Side-chain replacements in a minibinder against an alphaproteobacterial histidine kinase

The starting design is a helical minibinder of 84 residues that lays its second helix against a histidine kinase from Alphaproteobacteria. The target sequence may represent a single domain of that protein.

Target sequence: MLNRTLIAIVDDDQLYRESMRKLVVLMGYTVEAFPSAADFLASRFLPETACLIADVHMPGMTGVELHRHLVDAGYAIPTILVTAYPDEVVRDRALKDGIACYLSKPVDDDHLERCLRSALQPGTPIEDNS

Starting design: GIAEELAWGARVLDALIELVAEGPRLGLTGREYKRAYRLILAAAIVLRVLEGADEEELERRRRYLRRIVREYEELADEVERRNR

Predicted starting complex, target first:
């Protein structure tokens, strides 16, 4: 079942998107990657997504707006936001709104892996928590 | 200057992409793939043109780029020694 945990990646930069996909696959997850929030939302993979990694600054719907849209639509998908332009005010608002992690690009793979494990934990500590 | 450093960084990014493409032939381990993809992600961000970047941001990018180049050279060296 762990090899079937689906992570969605949404980022408009093709090189970044594909490289992130490969990195997350090497961490042991199944991945679907999308160039936009709209493509993700229209995807048949939306209801199967266990965790979302989304760029904050994208044309059209931003990562923050995507998270809000998912919550309003009744999805409880943990969301990790990544950004090349970190802003503490945006970070604090996003965390208050229920974002699982807010990460600066370039993303450290150990930090991303910890964020993924934390976001996917069902609330009961297991050996892979802390 | 900055243009020369960016050109050097772009060559390193291309070399990293080639390294992972040759990974099966070169016997890259899972850890080496992770290192390579992390460096590709970092290089992709550092090499983007940023409108309005001030001098302090440009100097941060230069430092990150030099680090990426060094880490790529270390990785390439390790792989080369193993495949002699």
């Amino acid at each position: 079942m762990l090899n079937r945990t689906l992570i969605a990646i949404v980022d408009d930069d093709q090189l970044y998107r594909e490289s992130m996909r490969k990195l997350v696959v090497l961490m042991g997850y199944t991945v679907e990657a999308f160039p936009s929030a709209a493509d993700f939302l229209a995807s048949r993979f939306l209801p199967e997504t266990a965790c979302l990694i989304a760029d904050v600054h994208m044309p059209g719907m931003t990562g923050v707006e995507l998270h809000r849209h998912l919550v309003d639509a009744g999805y409880a998908i943990p969301t990790i936001l990544v950004t090349a332009y970190p802003d503490e005010v945006v970070r604090d608002r996003a965390l208050k709104d229920g974002i699982a992690c807010y990460l600066s690009k370039p993303v450290d793979d150990d930090h991303l892996e910890r964020c993924l494990r934390s976001a996917l934990q069902p609330g009961t500590p297991i050996e892979d928590n802390s | 200057g900055i243009a020369e450093e960016l050109a050097w960084g772009a060559r390193v990014l291309d070399a990293l992409i080639e390294l992972v493409a040759e990974g099966p032939r070169l016997g890259l381990t899972g850890r080496e793939y992770k290192r390579a993809y992390r460096l590709i992600l970092a290089a992709a961000i550092v090499l983007r043109v940023l409108e309005g970047a001030d001098e302090e941001e440009l100097e941060r990018r230069r430092r990150y780029l030099r680090r990426i180049v060094r880490e790529y050279e270390e990785l390439a060296d390790e792989v080369e020694r193993r495949n002699r």

Along that helix, binder Tyr33, Lys34, Tyr37, Ile40 and Leu41 cover a largely nonpolar helical surface running from target Leu15 to Leu26. Binder Arg38 forms a salt bridge with target Asp109, binder Ala42 rests on target Pro106, and binder Ile45 lies against target Tyr16 and Lys105. In the following loop, binder Arg48 pairs with target Asp13 while sitting near the like charge of target Lys105. All structures and outcomes here come from computation, and none has been measured in an assay.

The Y37F mutant ranks lower than the starting design. Binder Tyr37 lies across target Ser19, Lys22 and Leu26, and phenylalanine keeps the ring but drops the hydroxyl. That group may suit the polar serine and lysine, although the mutant's pose is too uncertain to confirm this.

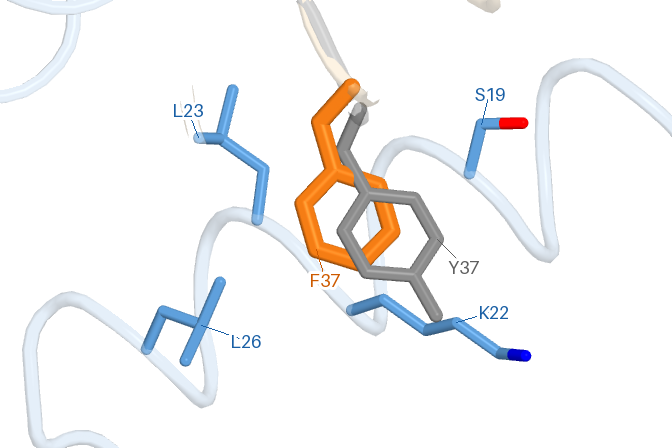
Binder replacement Y37F, with the old side chain in gray, the new one in orange, and target Ser19, Lys22, Leu23 and Leu26 in blue. These views use one predicted model apiece and draw its polar contacts as dashes; the text follows the consensus of the predictions, so the two can differ.

L41F is predicted to destabilize the complex. Binder Leu41 sits in the middle of the interface, against target Tyr16, Ser19 and Met20. No reliable arrangement emerges for the mutant, but a rigid aromatic ring plausibly needs more room than this site offers.

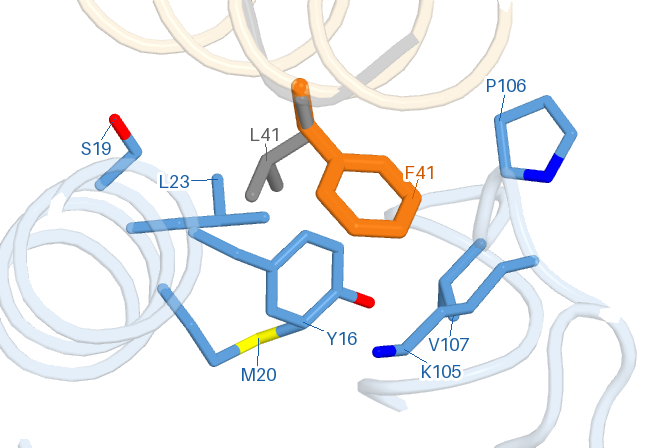
L41F laid onto the earlier design's pose, with target residues including Tyr16, Ser19 and Met20.

The replacement Y37W is expected to reduce affinity. It puts a larger indole where tyrosine meets target Ser19, Lys22 and Leu26, and the binder can no longer be placed with confidence. Extra aromatic surface is apparently no substitute for the shape and hydroxyl of tyrosine.

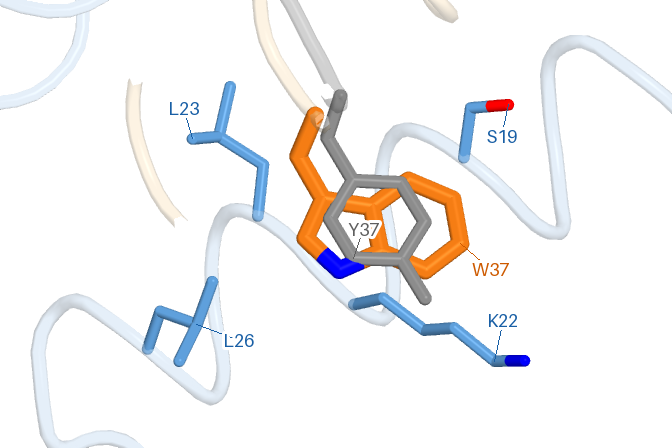
Y37W beside target Ser19, Lys22, Leu23 and Leu26.

Y37F+A42E is computed to be unfavorable. Besides removing the tyrosine hydroxyl, it introduces a charged side chain where the small binder Ala42 touches target Pro106. Burying a carboxylate there could be costly, but the pose is unresolved and Y37F ranks lower by itself, so the glutamate's share is unknown.

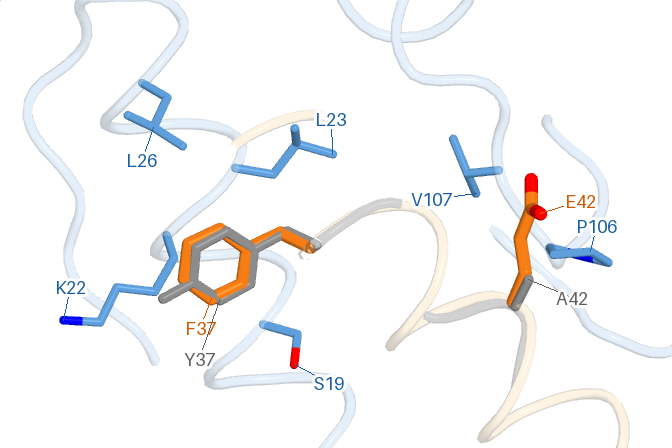
Y37F+A42E overlaid on the earlier pose, with target Ser19, Lys22, Leu26 and Pro106 among the residues drawn.

In the binder's first helix, L13F ranks below the starting design. The original leucine only grazes target Leu15. A phenyl ring could in principle reach further, but the mutant yields no dependable structure, and so light an original contact does not explain the loss.

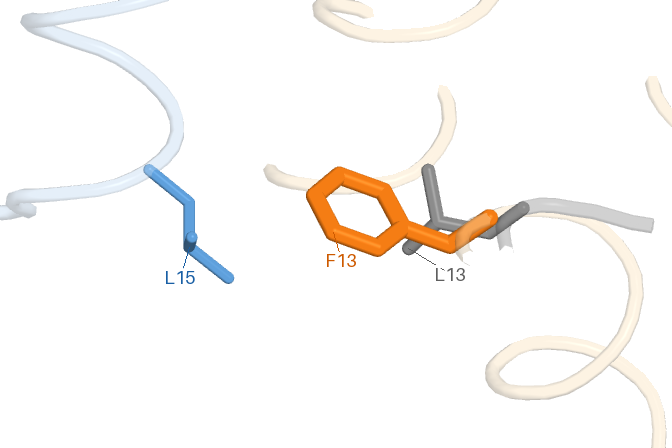
L13F next to target Leu15.

With I40R, the complex is predicted to be less stable. Binder Ile40 makes a hydrophobic contact with target Leu15, which offers nothing to compensate a positive charge. This mismatch is a likely cause, though the position of the arginine remains uncertain.

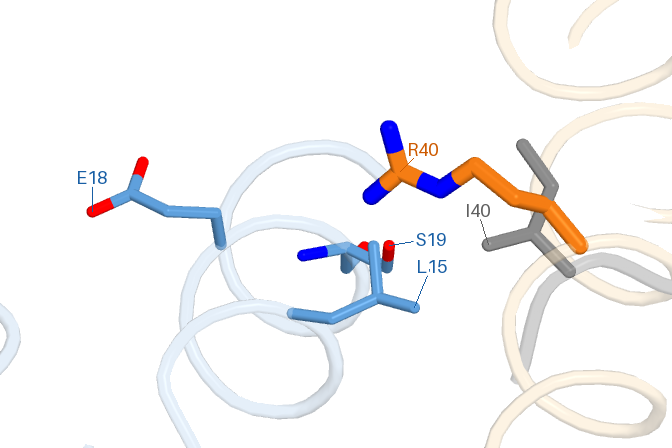
I40R superposed on the earlier pose, near target Leu15, Glu18 and Ser19.

L13V is computed to be unfavorable. Valine shortens the side chain that brushes target Leu15 and is less suited to a helix, and the mutant has no well-defined docking. Since both a larger and a smaller residue fare worse, leucine may matter for its fit within the binder as well.

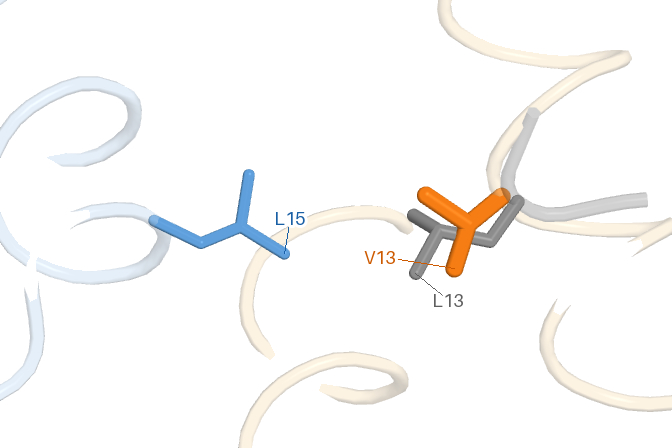
L13V shown with target Leu15.

Lower affinity is expected for Y37Q. Glutamine retains polarity but gives up the ring that covers target Ser19, Lys22 and Leu26, and its own contacts cannot be assigned. Together with the phenylalanine and tryptophan mutants, this suggests that the site prefers a ring of modest size with a polar tip.

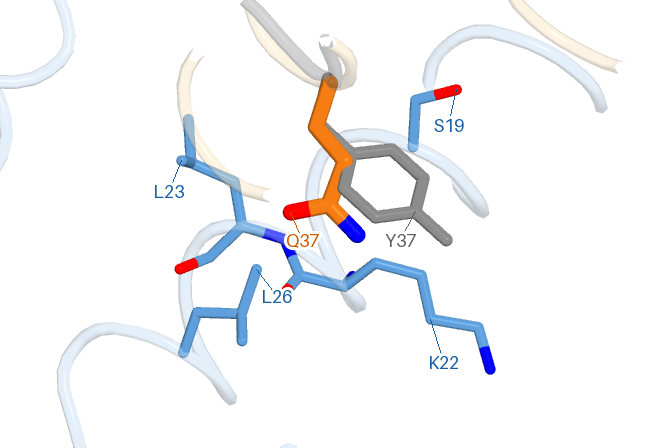
Y37Q laid onto the earlier pose, facing target Ser19, Lys22, Leu23 and Leu26.

The loop replacement R48Y ranks lower, leaving the starting sequence as the best design so far. Tyrosine removes the like charge near target Lys105 but cannot form the salt bridge to target Asp13. The bridge seems to outweigh the repulsion, although there is no trustworthy mutant pose to check this against.

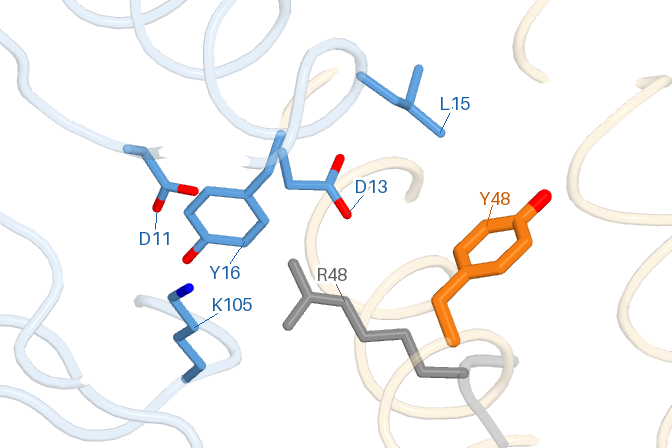
R48Y among target Asp11, Asp13, Leu15, Tyr16 and Lys105.

K34R is expected to enhance affinity and is carried forward. Binder Lys34 lies against target Leu23 and Leu26, and arginine preserves this packing while adding salt bridges to target Asp109, Asp110 and Glu113. The charge is unchanged, so the gain probably comes from geometry: the longer side chain and broad guanidinium group can reach the acidic patch while the stem stays on the leucines.

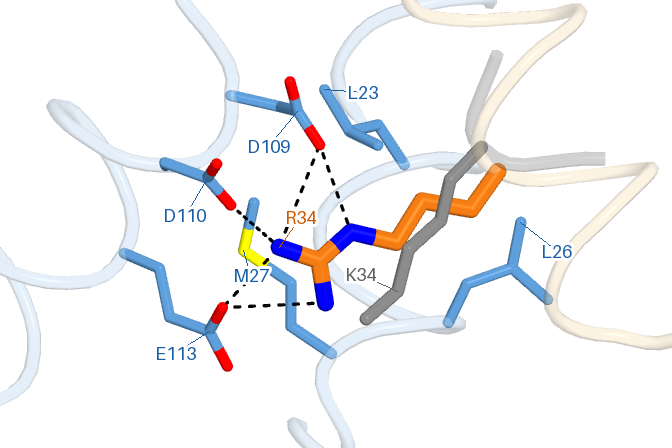
K34R with target Leu23, Leu26, Met27, Asp109, Asp110 and Glu113.

Added to the K34R design, I45T is predicted to stabilize the complex greatly, and the mutant becomes the best design so far. In this background binder Ile45 touches target Tyr16, Lys105 and Pro106, whereas threonine keeps only the contacts with Lys105 and Pro106. A smaller, more polar branched residue may relieve crowding at Tyr16 and better suit the edge of the target loop, though the contacts alone do not account for so large an effect.

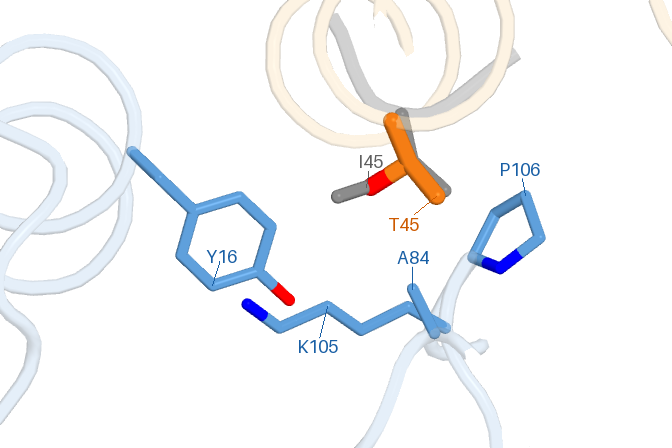
I45T near target Tyr16, Ala84, Lys105 and Pro106.

L13Y+Y37W ranks far below the best design so far. Binder Leu13 by now sits against target Leu15, while tyrosine merely skims target Leu15 and Ser19. Binder Trp37 keeps the partners of Tyr37, but binder Arg34 loses its packing with target Leu23 and Met27. New contacts from binder Ala44 to target Leu15, and salt bridges from binder Arg48 to target Asp11 and Asp12, do not compensate. The bulkier rings may shift the binder on its site, but their effects cannot be separated here.

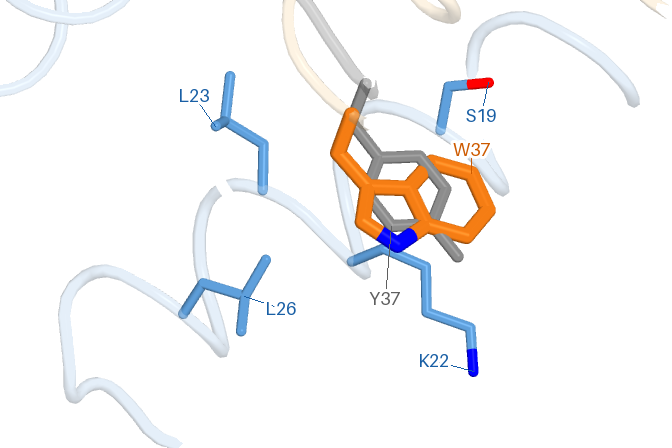
The Y37W replacement of the double mutant, with target Ser19, Lys22, Leu23 and Leu26.

G30R+A44N is computed to be favorable, and both replacements are kept. Binder Gly30, early in the second helix, has no persistent partner, whereas arginine lies against target Leu26 and hydrogen-bonds to its backbone. Further along, asparagine turns the glancing contact of binder Ala44 with target Leu15 into closer packing. Either change, or both, could supply the gain.

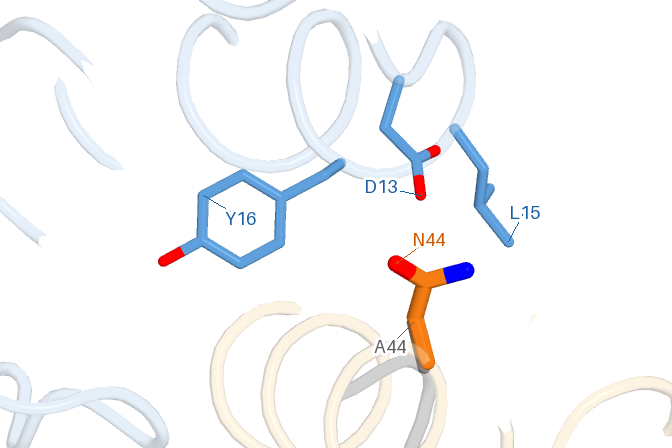
The A44N replacement of the double mutant, with target Asp13, Leu15 and Tyr16.

W8R leaves the predicted affinity essentially unchanged and is not retained. Neither tryptophan nor arginine at this position in the first helix makes lasting contact with the target, which probably explains why such different chemistry matters so little.

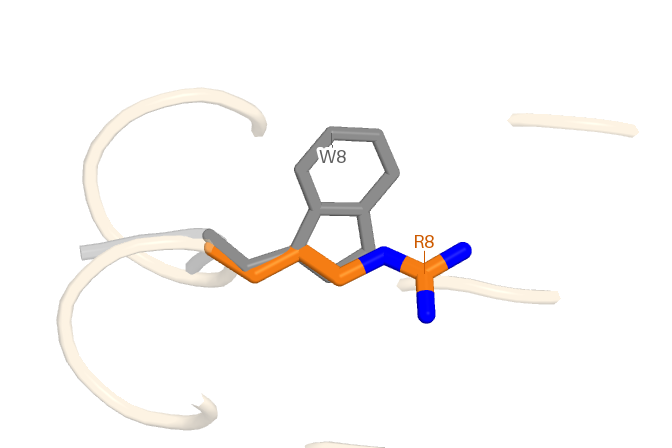
W8R on the binder, with no target residue close enough to be drawn.

N44K is predicted to destabilize the complex relative to the best design so far. Lysine trades the packing of binder Asn44 on target Leu15 for a salt bridge with target Asp13 and contact with target Tyr16. Meanwhile, binder Arg30 stops packing against target Leu26. An added ion pair apparently does not repay the packing lost in accommodating a long side chain.

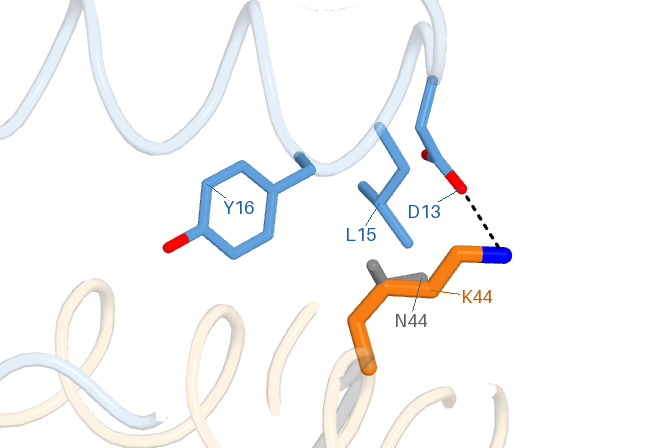
N44K beside target Asp13, Leu15 and Tyr16.

At the same position, N44Y is expected to reduce affinity, so asparagine stays. Tyrosine hydrogen-bonds to target Asp13 and spreads over that residue, Leu15 and Tyr16, yet binder Leu13 and Ile40 both lose their hold on target Leu15. As with lysine, a large residue here seems to gain its own contacts at the expense of others.

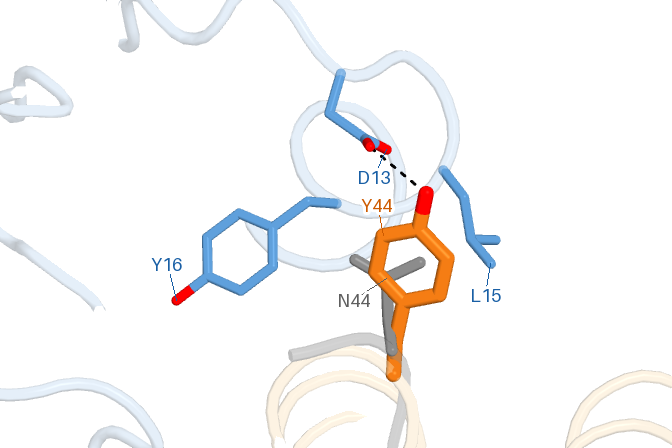
N44Y beside target Asp13, Leu15 and Tyr16.

L50P ranks higher than the best design so far and is adopted. Binder Leu50, in the loop after the second helix, has no consistent contact with the target. Proline settles against target Tyr85, and binder Asn44 also gains contact with target Tyr16. Proline rings often pack well on aromatic faces, and the restricted backbone may help hold the loop in place.

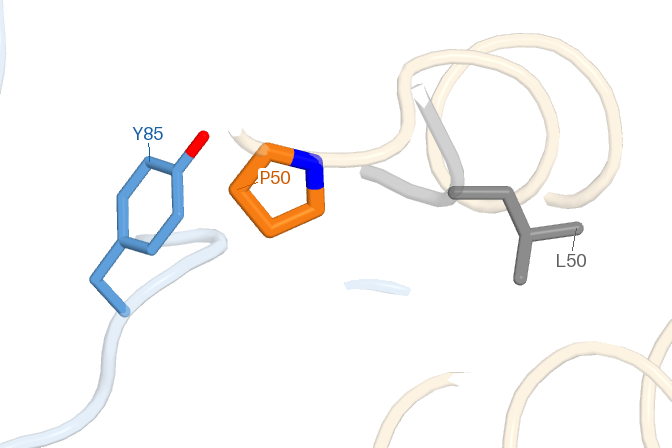
L50P and target Tyr85, with the old binder laid onto the new pose.

The best design overall is G30R+K34R+A44N+I45T+L50P, which ranks far higher than the starting design and has a confidently predicted interface.

Final design: GIAEELAWGARVLDALIELVAEGPRLGLTRREYRRAYRLILAANTVLRVPEGADEEELERRRRYLRRIVREYEELADEVERRNR

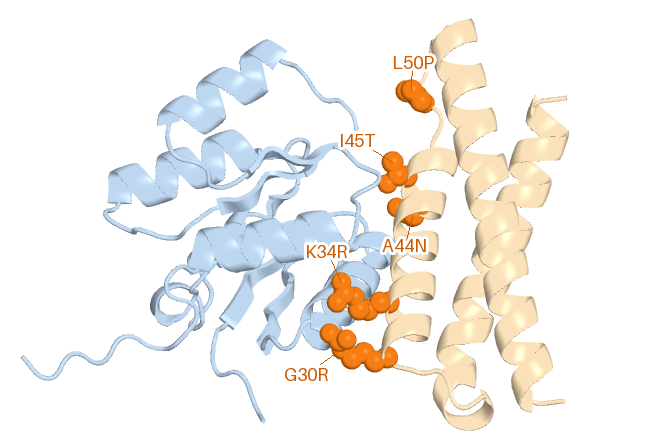
The whole final complex, with the target in pale blue, the binder in pale orange and the side chains that differ from the start as orange spheres.

For this target, the predictions favor a binder helix with a close-fitting, mostly nonpolar center and basic residues on its flanks. In the center, binder position 37 prefers tyrosine over target Ser19, Lys22 and Leu26, and position 41 suits leucine against target Tyr16, Ser19 and Met20. Aliphatic binder residues Leu13, Ile17 and Ile40 gather around target Leu15, while binder Tyr33 covers target Leu26. On the flanks, arginine at binder position 34 spans target Leu23, Leu26 and Met27 and the acidic patch of Asp109, Asp110 and Glu113. Binder Arg38 and Arg48 pair with target Asp109 and Asp13, respectively.

Toward the target's loops, compact side chains are favored: threonine at binder position 45 against target Lys105 and Pro106, and proline at position 50 against target Tyr85. Binder Ala42 and Tyr64 also meet target Pro106. Binder Arg30, at the backbone of target Leu26, and binder Asn44, on target Leu15 and Tyr16, are supported as a pair.

The predictions argue against aromatic bulk at binder positions 13, 41 and 44, a shorter side chain at 13, long basic residues at 40 and 44, and giving up Tyr37 or Arg48. They favor new contacts that leave the surrounding packing in place over salt bridges or hydrogen bonds gained by disturbing it.